The target is a ParB-like nuclease domain protein from Planctomycetia; the sequence here may be just one domain of it.

Target sequence: MTQRIDRTTQRVGDRYHVWHTPRLWEQTKDYPVVEVEIASLKHLDVVCWFRDSHPATLRNVAAHFVRMQEADERIPILLDPNGQIFDGAHRVAEAMAAGKTTIRAVQLRRVPPPDEVVDSID

The site is mostly helical, with aromatic and aliphatic side chains alongside a few charged ones. The binder is a helical miniprotein of 64 residues.

Starting binder: MSFEELLKKFAESKTEEEREKYLDEMIEVSKDDPNAAAFLALILLARGDAERAEKAVERYEESQ

All structures and changes in binding described here come from computation, and none has been measured. Each step mutates the current lead, meaning the best binder so far.

## Step 1: A38L+E54N

Q: Binder A38 rests against target F50, and binder E54 against target L58. What does A38L+E54N do?

A: Predicted affinity decreases, and the starting design stays. No reliable bound arrangement emerges. Leucine may crowd target F50, but neither mutation is tested alone.

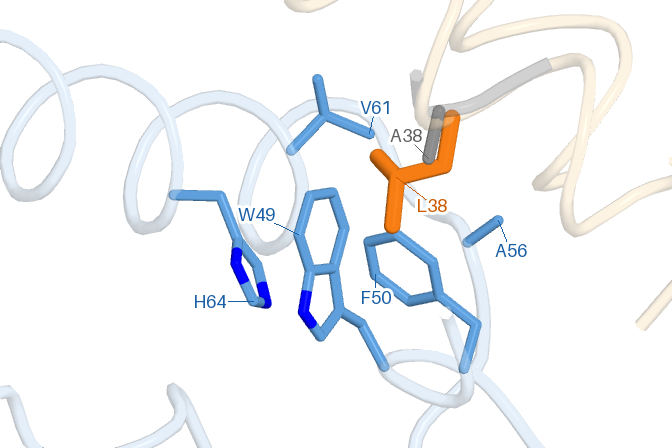
A38L laid onto the earlier pose near target W49, F50 and V61, with the old side chain gray, the new one orange and target residues blue. Throughout, dashed lines are the polar contacts of just the one model drawn; the discussion ignores those that don't recur across predictions.

## Step 2: E4S

Q: Binder E4, in helix 1, only grazes target residues L41 through L44. How does E4S fare?

A: It comes out behind in the prediction and is dropped. The binder's placement is uncertain, and those faint contacts do not explain the loss.

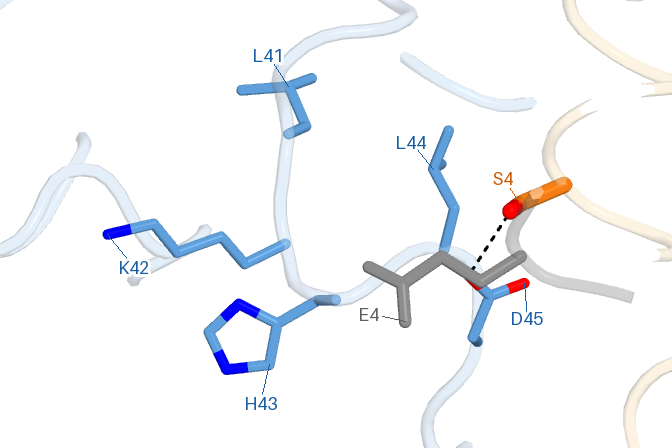
E4S beside target residues L41 through D45.

## Step 3: E12A

Q: Binder E12, also in helix 1, leans on target A39. What follows from E12A?

A: Predicted affinity increases, and E12A is carried forward. The alanine just brushes target A39 and T101. Binder E4 gains contact with target H43 and D45, and binder L7 with target D45, while binder I43 loses target M96. A smaller residue may let the helix settle differently.

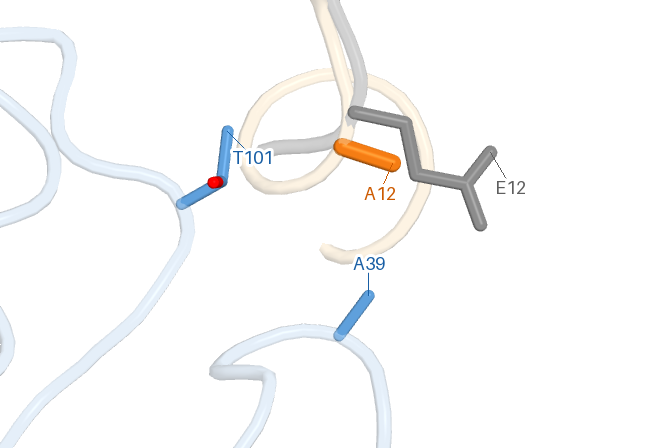
E12A with target A39 and T101.

## Step 4: L7E+L45F

Q: Binder L7 touches target L44, D45 and M96, while binder L45 meets target F65. What about L7E+L45F?

A: The pair is expected to reduce affinity greatly and is discarded. No convincing complex forms in the model. Glutamate could repel target D45, or phenylalanine could fit poorly; their effects cannot be separated.

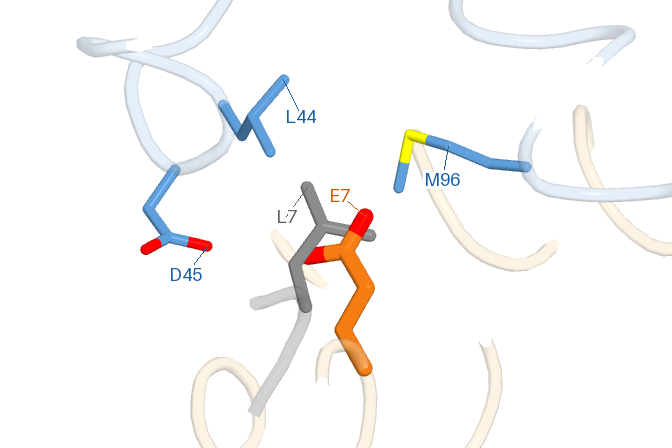
L7E among target L44, D45 and M96.

## Step 5: V57A

Q: Binder V57, in helix 4, lies against target T57 and L58. What does V57A change?

A: Predicted affinity decreases sharply, so valine stays. The binding mode is unresolved, but removing two methyl groups plausibly costs nonpolar contact.

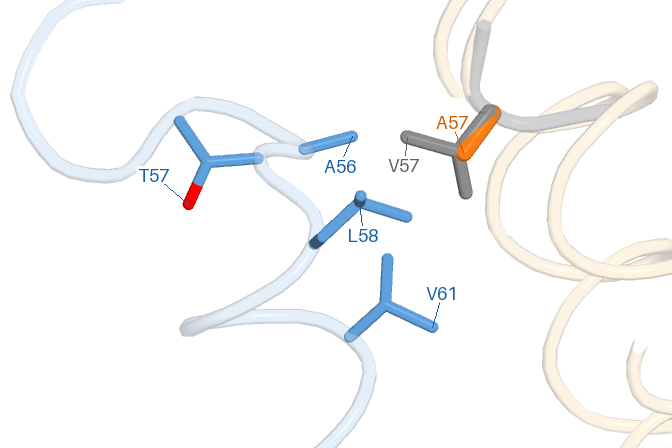
V57A near target T57 and L58.

## Step 6: K8D

Q: Binder K8, in helix 1, contacts target A39. How does the charge reversal K8D turn out?

A: It falls far behind in the prediction and is rejected. Aspartate only skims target A39, L41 and H43. Binder F39 gains target L44, but binder F3 and E4 lose target D45, and E4 loses a hydrogen bond to the backbone of target H43. The grip of helix 1 appears to loosen.

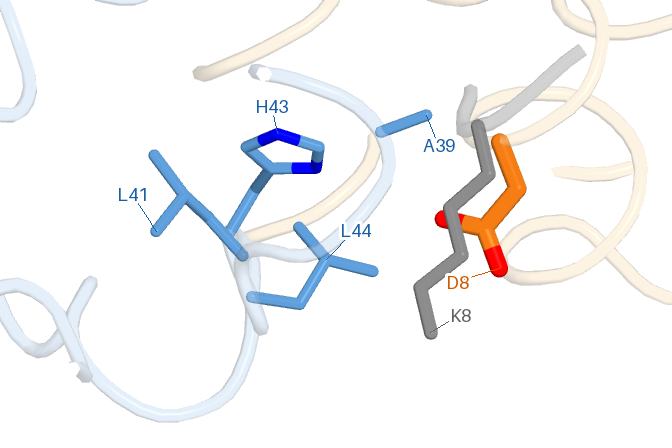
K8D with target A39, L41 and H43.

## Step 7: L45Y

Q: Binder L45, in helix 3, sits against target F65. What happens when L45Y puts a ring there?

A: A large drop in predicted affinity keeps leucine in place. The variant cannot be placed reliably; tyrosine may be too bulky.

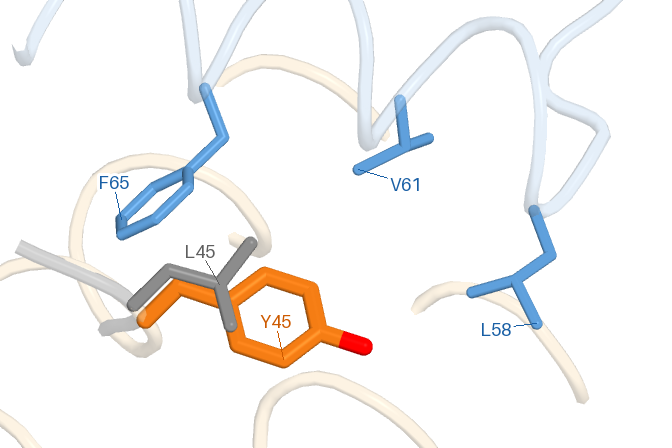
L45Y beside target L58, V61 and F65.

## Step 8: I43E

Q: Binder I43, in helix 3, touches target A97. What is the effect of I43E?

A: It is expected to reduce affinity substantially and is set aside. No trustworthy pose results, possibly because burying a carboxylate against a nonpolar surface is costly.

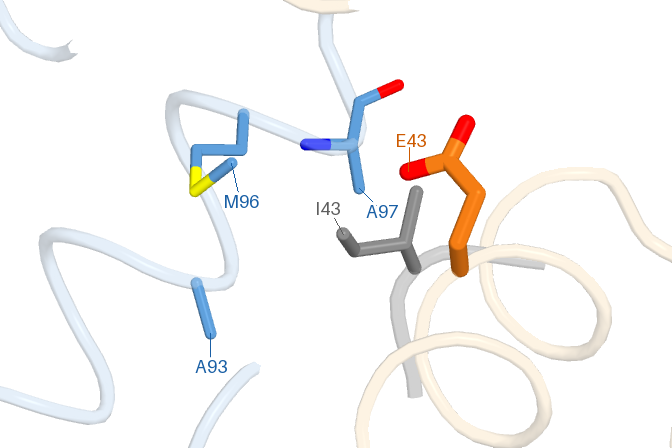
I43E near target A93, M96 and A97.

## Step 9: F10L+R19K

Q: Binder F10 covers target M96, and binder R19, in helix 2, hydrogen-bonds to the backbone of target G99. How does F10L+R19K compare?

A: It comes out far behind the current lead in the prediction, so both originals remain. Its contacts are uncertain. Leucine lacks the broad ring, and lysine offers fewer ways to hydrogen-bond than arginine; either could matter.

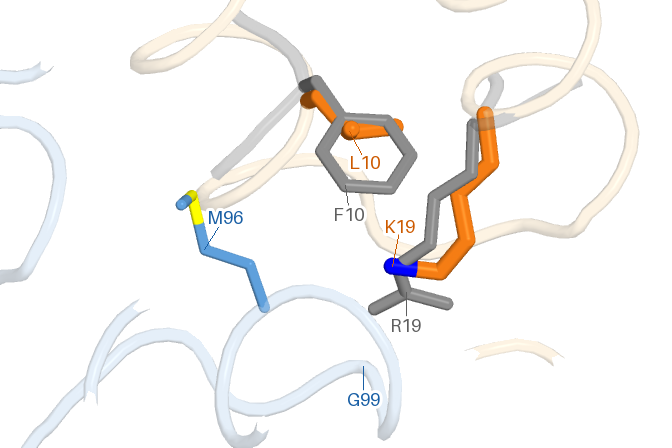
F10L+R19K laid onto the earlier pose, with target M96 and G99.

## Step 10: A12S

Q: Binder A12 lightly contacts target A39 and T101. What does the hydroxyl added by A12S do?

A: Predicted affinity is essentially unchanged, and alanine is retained. Serine makes the same light contacts, though binder E4 loses target H43. Either small residue seems to fit.

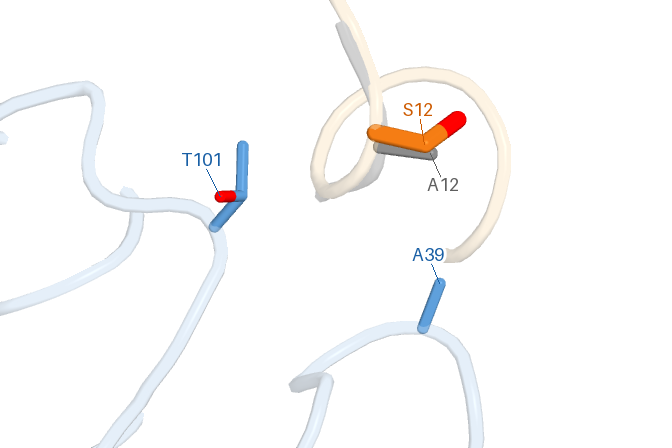
A12S with target A39 and T101.

## Step 11: P34E

Q: Binder P34, at the start of helix 3, scarcely reaches target A56. What comes of P34E?

A: It is expected to enhance affinity and joins the current lead. Glutamate rests on target A56 and hydrogen-bonds to its backbone. That probably outweighs two losses: binder E4's contact with target H43, and binder N35's hydrogen bond to the backbone of target F50.

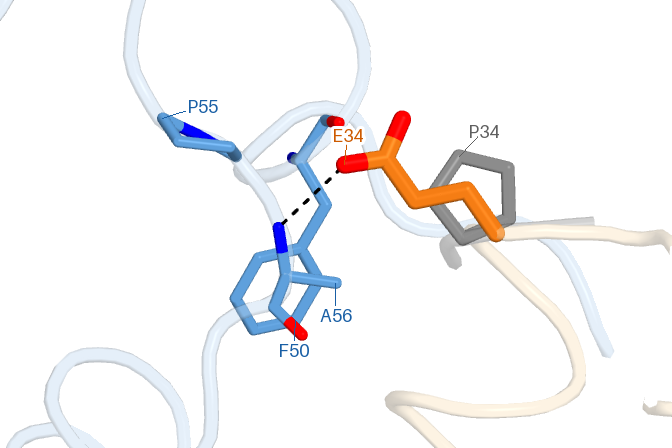
P34E near target F50, P55 and A56.

## Step 12: K8L

Q: Binder K8 still lies against target A39. How does the nonpolar replacement K8L fare?

A: Predicted affinity decreases steeply, and lysine stays. No clear pose emerges. Since aspartate also fares badly, lysine's reach or positive charge may matter, though its contact with alanine does not explain why.

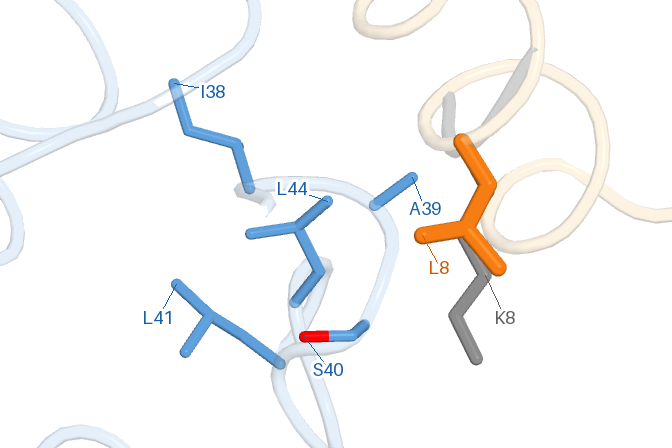
K8L laid onto the earlier pose, near target I38, A39 and L41.

## Step 13: F3L

Q: Binder F3, early in helix 1, touches target D45. What does F3L do?

A: The variant comes out behind in the prediction and is dropped. Leucine keeps that contact, and binder E34 and N35 gain others. However, binder L7 and A11 lose target M96, and binder E4 loses target D45. The ring may help seat helix 1.

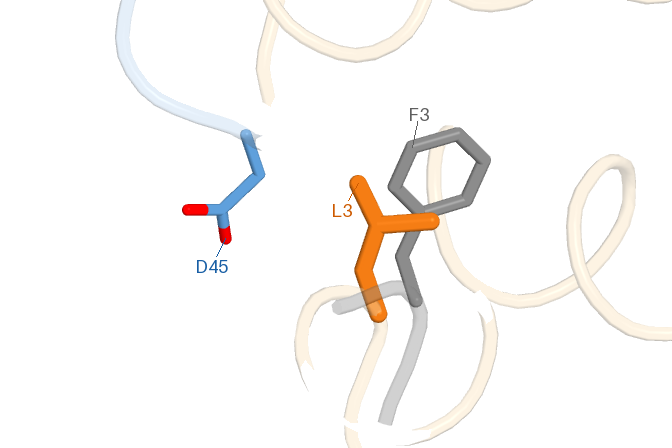
F3L beside target D45.

## Step 14: R47W

Q: Binder R47, in helix 3, contacts target A97 and hydrogen-bonds to its backbone. What results from R47W?

A: It is expected to reduce affinity severely, so arginine remains. The complex is poorly defined. A rigid indole probably cannot reproduce the flexible arginine's hydrogen bond.

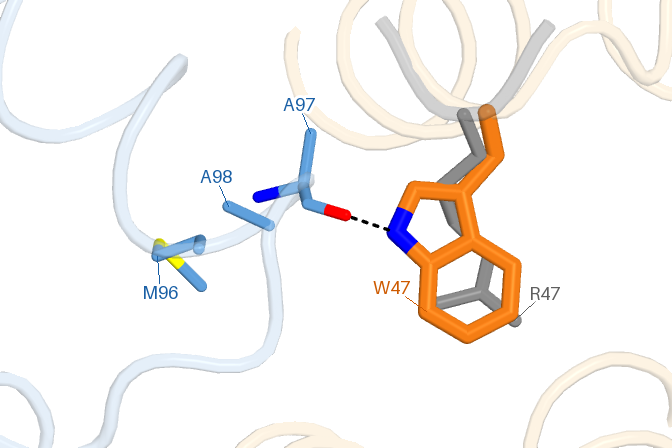
R47W near target M96, A97 and A98.

## Step 15: A41L+A46G

Q: In helix 3, binder A41 grazes target V61, and binder A46 rests on target F65. Where does A41L+A46G land?

A: It comes out ahead in the prediction, and both mutations are kept. Binder L41 has no consistent target contact, and G46 only brushes target F65 and A97. Binder F3 gains target C48, while binder I43 loses target A97. These contacts do not readily explain the gain, and neither mutation can be credited alone.

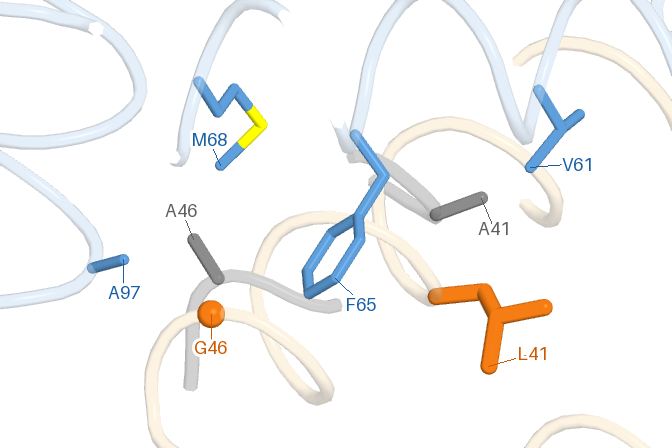
A41L+A46G with target V61, F65, M68 and A97.

## Step 16: E4S+N35E+Y60L

Q: Binder E4 sits against the like-charged target D45, binder N35 hydrogen-bonds to the backbone of target F50, and binder Y60 has no persistent target contact. What does E4S+N35E+Y60L do?

A: Predicted affinity increases, and all three enter the current lead. Binder S4 hydrogen-bonds to target D45, binder E35 touches target F50 without the hydrogen bond, and binder L60 still has no steady partner. Binder D33 gains a salt bridge with target R51.

Relief of charge repulsion and the new bridge may both help. Yet E4S alone comes out behind in step 2's prediction, so any benefit from serine seems to depend on other mutations.

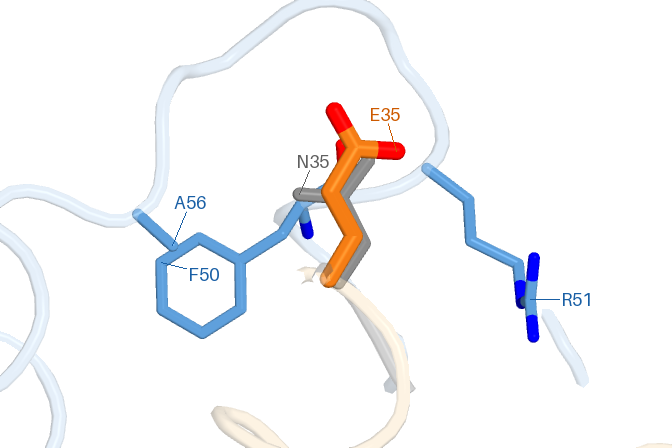
N35E near target F50, R51 and A56.

## Step 17: L45N

Q: Binder L45 continues to meet target F65. What about L45N, similar in size but polar?

A: Predicted affinity decreases greatly, and leucine is retained. No dependable pose is found. Together with L45Y, this suggests that both shape and nonpolar character matter here.

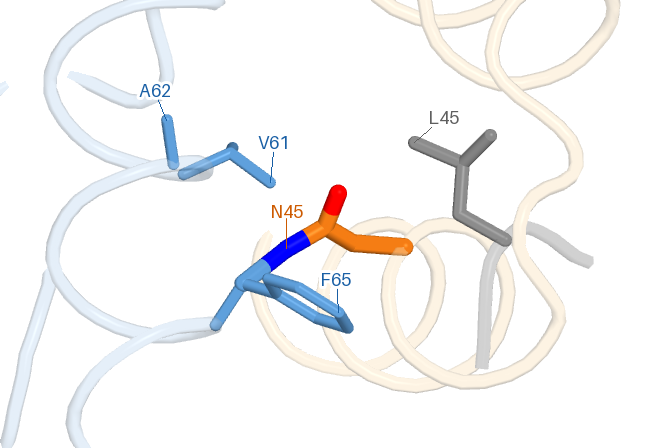
L45N beside target V61, A62 and F65.

## The resulting design

The best design carries E4S+E12A+P34E+N35E+A41L+A46G+Y60L. It comes out far ahead of the start in the prediction, with a confidently modelled interface.

Final binder: MSFSELLKKFAASKTEEEREKYLDEMIEVSKDDEEAAAFLLLILLGRGDAERAEKAVERLEESQ

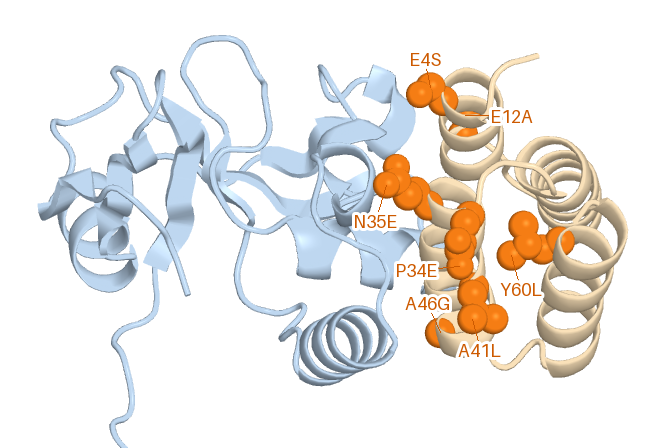
The whole final complex, with the target pale blue, the binder pale orange and side chains that differ from the start as orange spheres.

## What this target wants

The predictions favor a nonpolar core built from binder helices 1 and 3. Binder L7, F10 and A11 gather around target M96. Binder A38, F39 and L42 cover the region of target W49 and F50, while binder I43 meets target A93 and binder L45 meets target F65.

Around that core, they favor polar partners: binder arginines at 19 and 47, near target G99 and A97, and glutamate over proline at binder position 34. In the final combination, binder S4 pairs with target D45, and binder D33 with target R51. They also favor keeping binder F3, K8 and V57, with a small residue at 12.

The predictions argue against acidic side chains on the binder's nonpolar face, as at 43 and perhaps 7, against aromatic or polar replacements at 45, and against tryptophan at 47.